# Tuning a minibinder against an LVIVD repeat protein

The target is an LVIVD repeat-containing protein from Flavobacteriaceae.

Target sequence: MKQKLFKLFTFSISLILMGCFGYNGNDDDDGPNTIDWPQSAYSPVFMDREEFETTTELLPPQTIVNSGKIYVKDALLFINEVHEGFHIINNANPENPQNIAFLKVIGSSDISIKNNSLYVDNAVDLIALRINDTYDSVEITKRITDIFPNPLAISPDGHQAAYSEGLIVVDWELNE

Starting binder: RTVRLDPERDDGRFYRVADDDVVVFILPGGIVIVATDDGDLVQLRAEDGVPVLDLDEVREVLSR

Here is the predicted structure of the unmutated complex.
Amino acid sequence: MKQKLFKLFTFSISLILMGCFGYNGNDDDDGPNTIDWPQSAYSPVFMDREEFETTTELLPPQTIVNSGKIYVKDALLFINEVHEGFHIINNANPENPQNIAFLKVIGSSDISIKNNSLYVDNAVDLIALRINDTYDSVEITKRITDIFPNPLAISPDGHQAAYSEGLIVVDWELNE
Amino acid sequence: RTVRLDPERDDGRFYRVADDDVVVFILPGGIVIVATDDGDLVQLRAEDGVPVLDLDEVREVLSR
Repeated sequence: MKQKLFKLFTFSISLILMGCFGYNGNDDDDGPNTIDWPQSAYSPVFMDREEFETTTELLPPQTIVNSGKIYVKDALLFINEVHEGFHIINNANPENPQNIAFLKVIGSSDISIKNNSLYVDNAVDLIALRINDTYDSVEITKRITDIFPNPLAISPDGHQAAYSEGLIVVDWELNE
Repeated sequence: RTVRLDPERDDGRFYRVADDDVVVFILPGGIVIVATDDGDLVQLRAEDGVPVLDLDEVREVLSR
């Protein structure tokens, strides 16, 4: 009912016709002027860059749901929550691992540590950061912007989000 | 020691090389970004058409 707000950029052949509609996903709901094409079951969530750069933070421990790559450094485990961040686990005693915190990094897939700095992909960016000794704050010490394809630009069902200058896809919401 | 630059490597968009250096292959043109000992990120210019990264050369560039 409230979804399929736009036909994405998959438009090529049929979208010669849609050139007449213009690509007008959000502005044309006054009447049903959309073409009834197969659409993603998801809608992208956009964030402007200024807000996006403020989203990295330390949170209390979270439940592991969709884990990805695991990075081991000394007694710590960093378990990627795919595209969301890293669970930080103290595994000094393997019989009693302690979930310490969750490092939120939108669009993250991997992490590396050199000395006291953590290096993480943050959607389209590569960032360097440091975590304080009490695991309740982070400082971003370097940001290299726009060097990666955004892994969140592709919906969970394989559709490409429309490019929007100055906006970053940070999530997908299931329609309905 | 050398590392083949492969943008379709199955372990993500960047990878860690030996000795805890971080090497990222991004975009055509051989752009490489590495982590320094002091917690910075520096972009290295790769020679055109070189599909292999020599870690000893990278380490020499970083040791300034």

All structures and outcomes here are computed predictions, untested by experiment.

## Step 1

Is the R13Y/D40V/L41D variant worth pursuing for binding?

Result: No, it is predicted to bind worse than the starting design, which remains the parent, the design each step builds on.

In the parent, binder R13 and D40 form salt bridges with target D121 and K142, while binder L41 nestles among target Y119, L126 and I144. Losing both bridges and putting a charge in that greasy patch could each hurt.

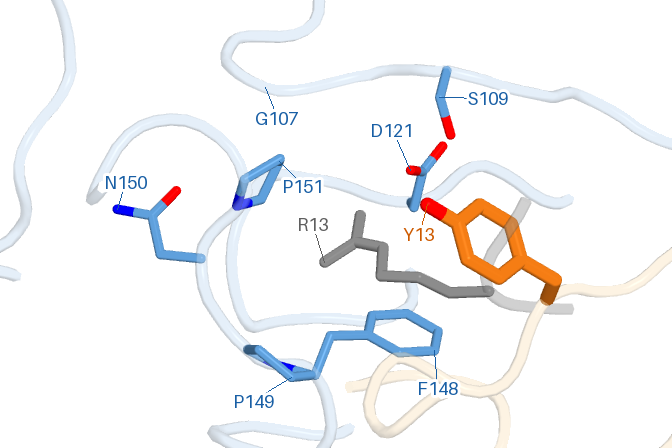
R13Y near target D121 and F148, overlaid on the parent's pose, with the old side chain gray, the new one orange and target residues blue. Each close-up shows one of several predicted models, with close polar atoms joined by dashes; only those that persist from model to model count as bonds in the text.

## Step 2

How does R16S/A35Q affect binding strength?

Result: Predicted binding strength decreases.

Binder R16 rests against target Y71, and binder A35 against target Y119. Serine may be too short and glutamine too bulky for these spots, though the variant cannot be placed reliably.

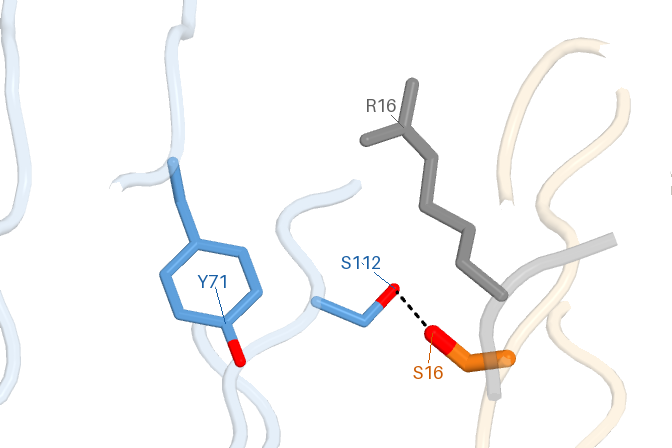
R16S beside target Y71 and S112.

## Step 3

Does V32L/D37N/E47D lose or gain affinity relative to the parent?

Result: It gains predicted affinity and becomes the parent.

Binder position 37 trades its salt bridge with target K114 for a hydrogen bond, keeping its backbone bond to target N115. Binder positions 32 and 47 make no lasting contact. Elsewhere, binder F14 and V23 now meet target S112, suggesting better seating, but no single change can take credit.

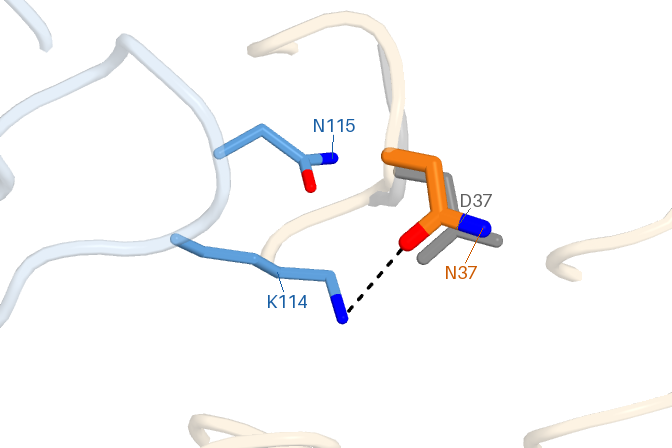
D37N beside target K114 and N115.

## Step 4

In which direction does F14K/N37S move binding?

Result: Sharply downward, in the prediction.

The ring of binder F14 lies across target D110, S112 and Y119, and flexible lysine probably cannot replace that flat surface. Serine may also fall short of target K114.

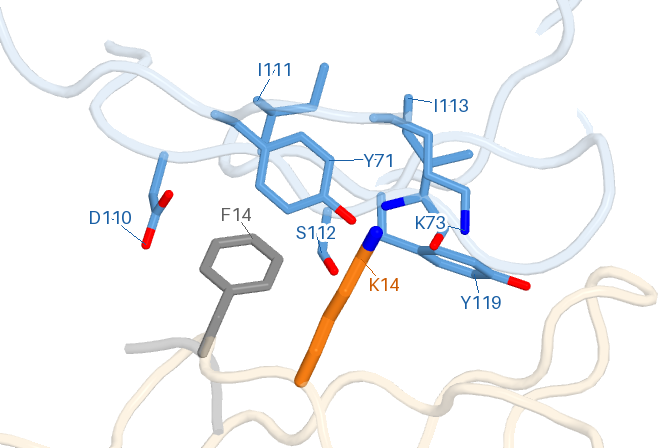
F14K near target D110, S112 and Y119, overlaid on the parent's pose.

## Step 5

Is R13T/D20V enhancing, neutral or detrimental for affinity?

Result: Detrimental to predicted affinity.

Threonine cannot reproduce the salt bridge from binder R13 to target D121, nor valine's side chain the hydrogen bond from binder D20 to target Y71. Either loss could matter.

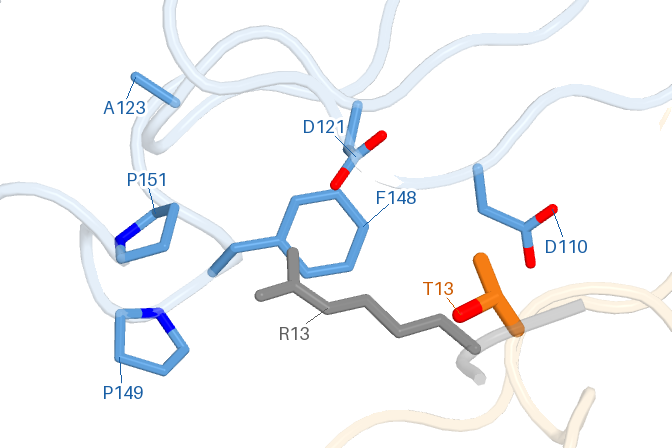
R13T near target D121 and F148.

## Step 6

What's the binding verdict on F14A/G39D?

Result: Unfavorable, with much weaker binding expected.

Alanine strips away the ring of binder F14. Binder G39 only grazes target S117, Y119 and A128, but there may be little room there for a charged side chain.

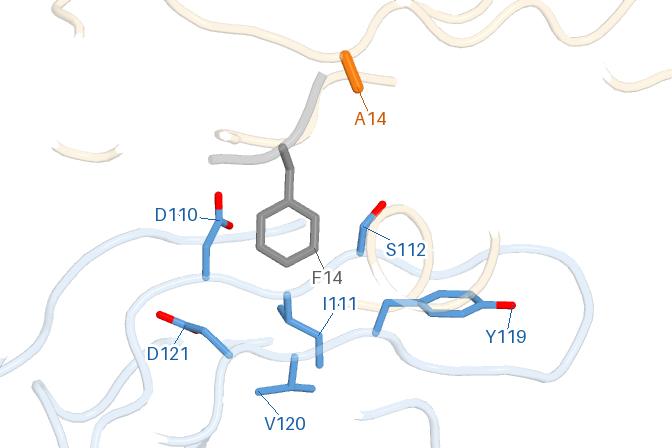
F14A near target D110 and Y119, overlaid on the parent's pose.

## Step 7

Is F25R/L41I worth pursuing?

Result: No, it is predicted to bind far worse.

Binder F25 and L41 both cover target Y119 and L126. Burying arginine's charge there seems the likelier problem, although isoleucine's different branching may also fit poorly.

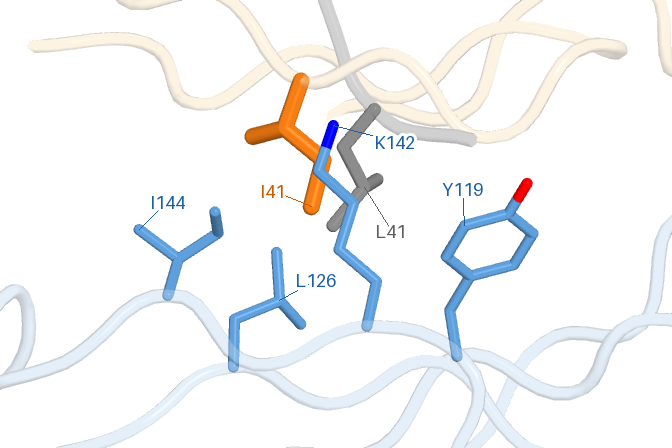
L41I among target Y119, L126, K142 and I144.

## Step 8

What does R16E/D21Y/L27F do to binding strength?

Result: Modelled binding strength decreases.

In this parent, binder R16 forms a salt bridge with target D110 and hydrogen bonds with target I111 and S112, so glutamate would probably be repelled. Binder D21 bonds through its backbone to target K114, and binder L27 touches target I147 and F148. How the new rings would sit is uncertain.

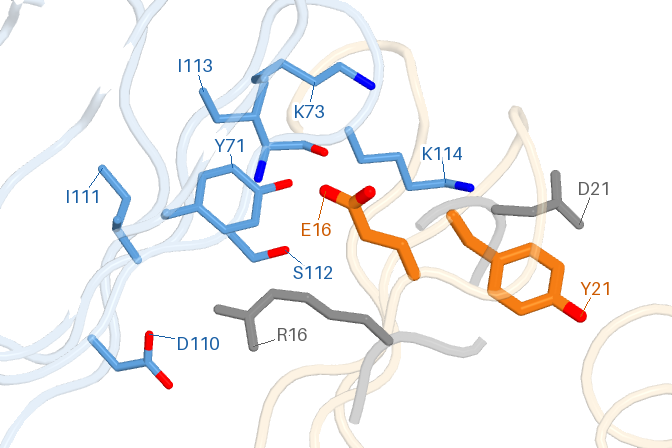
R16E/D21Y near target D110, S112 and K114, overlaid on the parent's pose.

## Step 9

Does R16E/L27F gain or lose affinity against the parent?

Result: It loses predicted affinity.

The decline therefore does not require D21Y. Charge reversal beside target D110 remains a plausible cause, as does crowding of target I147 and F148 by the phenylalanine.

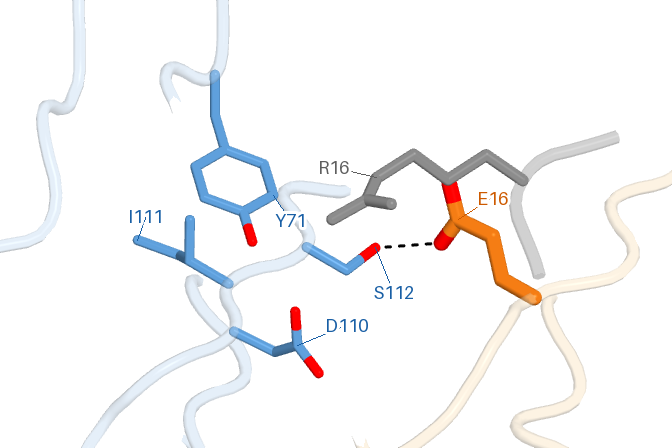
R16E near target Y71, D110 and S112.

## Step 10

Which way does binding move with R13H/R16L?

Result: Downward, as computed binding deteriorates.

The two binder arginines pair with target D121 and D110. Histidine is shorter and mostly neutral, and leucine is nonpolar, so both acids probably lose their partners.

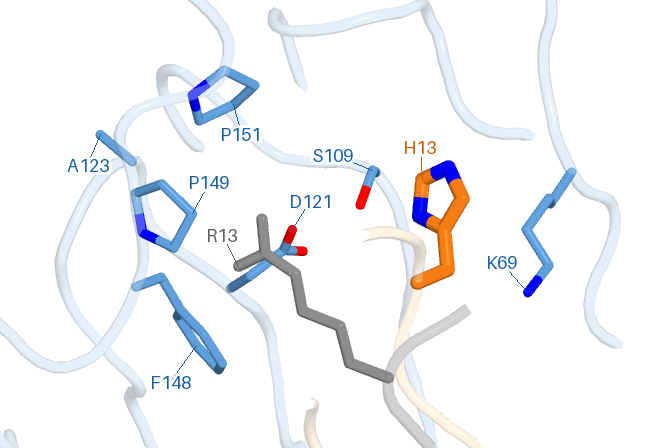
R13H near target D121 and F148, overlaid on the parent's pose.

## Step 11

How would you classify Y15R/F25W: enhancing, neutral or detrimental?

Result: Strongly enhancing for predicted affinity, and this variant becomes the parent.

Binder W25 keeps phenylalanine's contacts with target Y119 and L126 and extends to target D110, V120, D121 and F148. The pose shifts, taking binder F14 off target I111 and S112 and onto F148. Binder position 15 has no persistent contact before or after, so the larger ring is the likelier contributor, though it is not tested alone.

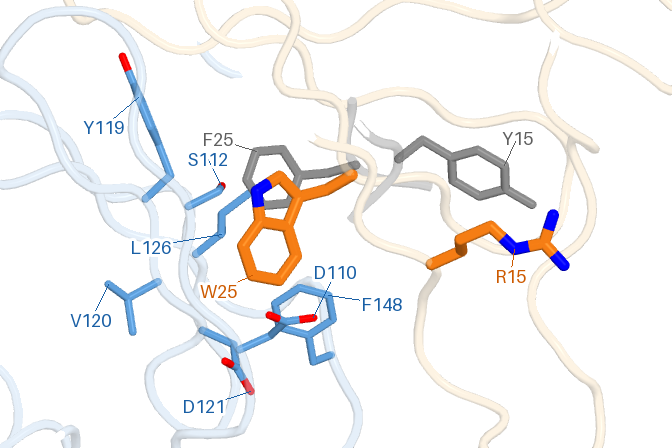
Y15R/F25W with target Y119, D121, L126 and F148.

## Step 12

What's the verdict on F14L/A18W?

Result: Unfavorable, with far weaker predicted binding.

Binder F14 touches target D110, D121 and F148, and binder A18 brushes target Y71 and S112. Neither replacement holds a steady contact, and binder R13 and R16 lose contacts too. Hydrophobicity alone may be insufficient at position 14, or the tryptophan may disturb the fit.

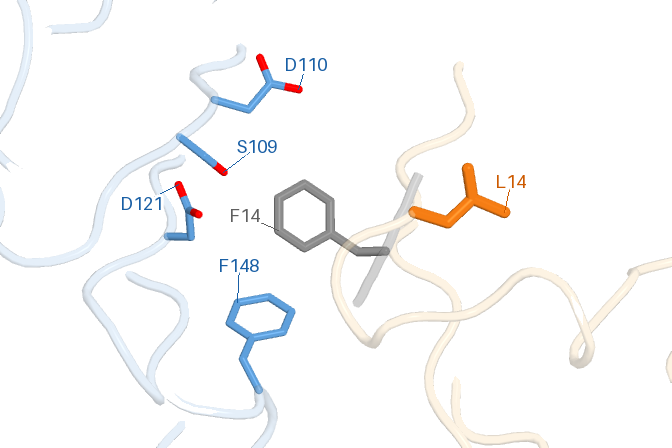
F14L near target D110, D121 and F148.

## Step 13

Is F14Y/L41E worth taking further?

Result: No, it is expected to bind much worse.

Like aspartate in step 1, glutamate puts a charge where binder L41 meets target L126 and I144, which is probably costly. Without a dependable pose, the role of tyrosine's hydroxyl stays unclear.

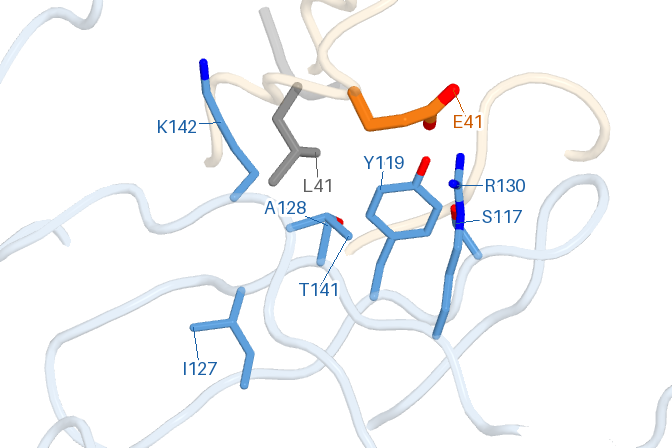
L41E near target Y119, A128 and K142, overlaid on the parent's pose.

## Step 14

What impact does A18E/V23I have on binding strength?

Result: Predicted binding strength increases, making this the new parent.

Binder E18 leans on target Y71 and hydrogen-bonds to it, where alanine hardly reached. Binder position 23 moves from target S112 and Y119 to K114. Binder R13 gains hydrogen bonds to the target backbone at A123 and P149, while binder W25 releases target D110, V120 and D121. The gains apparently outweigh the losses.

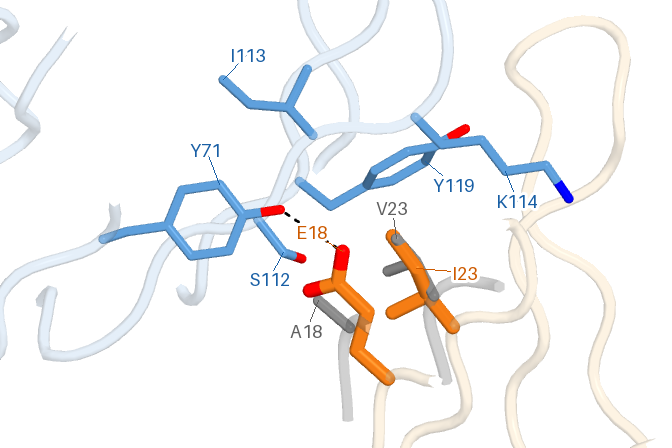
A18E/V23I near target Y71, S112 and K114.

## Step 15

Does L27W/A35W/G39L lose or gain affinity?

Result: It loses a great deal of predicted affinity.

All three changes add bulk where the parent already meets the target: binder L27 at target I147 and F148, and binder A35 and G39 near target Y119. Crowding is a reasonable inference.

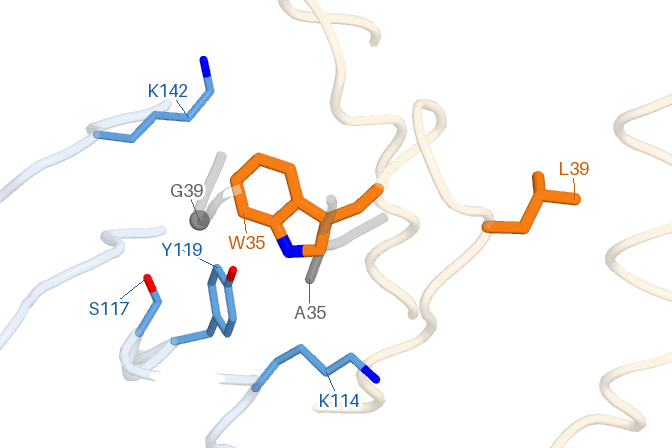
A35W/G39L near target K114, S117, Y119 and K142.

## Step 16

In which direction does D21E/L41F shift binding?

Result: Downward, according to the prediction.

Binder F41 keeps leucine's contacts and adds target I127 and A128. However, the pose shifts, and binder positions 21 and 35 lose their backbone hydrogen bonds to target K114. The extra packing may come at the cost of backbone alignment.

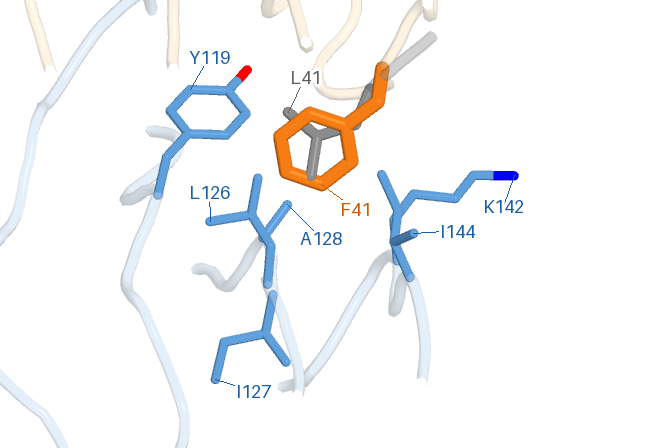
L41F among target Y119, L126, A128 and I144.

## Step 17

Is D21I/N37R/D38N enhancing, neutral or detrimental?

Result: Strongly detrimental to predicted affinity, so the parent stands.

Binder D21 and N37 both bond to target K114, and binder D38 skims target R130. Removing two acids and adding arginine near these positive residues probably creates repulsion.

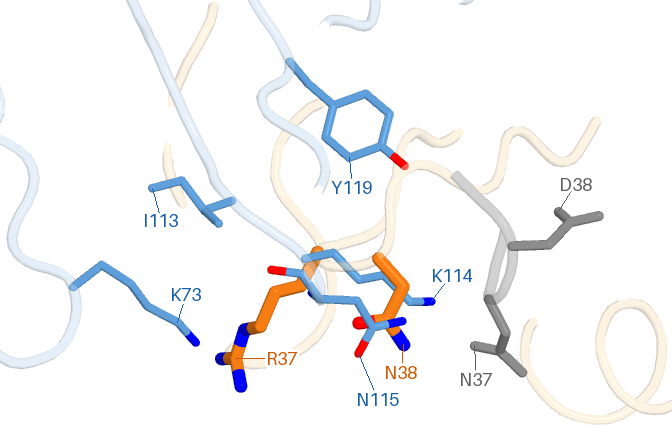
N37R/D38N with target K114 and N115, overlaid on the parent's pose.

## What the predictions favor

The best design comes from step 14 and carries Y15R/A18E/V23I/F25W/V32L/D37N/E47D. It is predicted to bind far better than the start, with a confidently modelled interface.

Final binder: RTVRLDPERDDGRFRRVEDDDVIVWILPGGILIVATNDGDLVQLRADDGVPVLDLDEVREVLSR

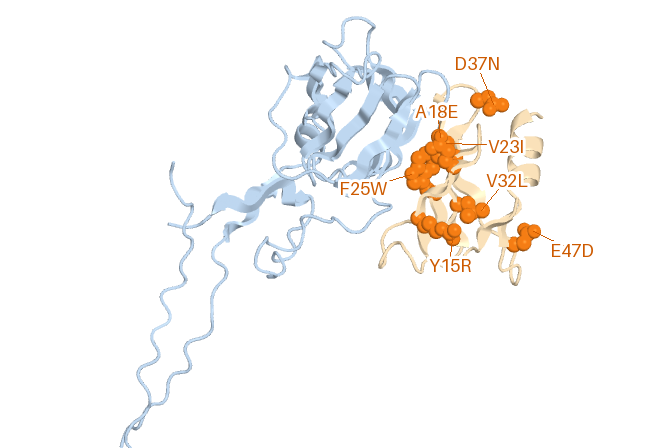
The final complex, with the target pale blue, the binder pale orange and side chains that differ from the start as orange spheres.

Every step combines changes, so preferences at single positions are inferences. The predictions favor a hydrophobic center, with binder W25 and L41 on target Y119 and L126, supported by binder L27 and I33. They also favor phenylalanine at binder position 14, against target D110, D121 and F148.

Around that center, they favor arginines at binder positions 13 and 16 for target D121 and D110, glutamate at 18 for target Y71, and aspartate at 40 for target K142. Binder D21, A35 and N37 secure the edge through backbone hydrogen bonds to target K114 and N115.

The predictions argue against replacing binder F14, R13 or R16, placing charge at binder positions 25 or 41, enlarging positions 27, 35, 39 or 41, and adding positive charge beside target K114.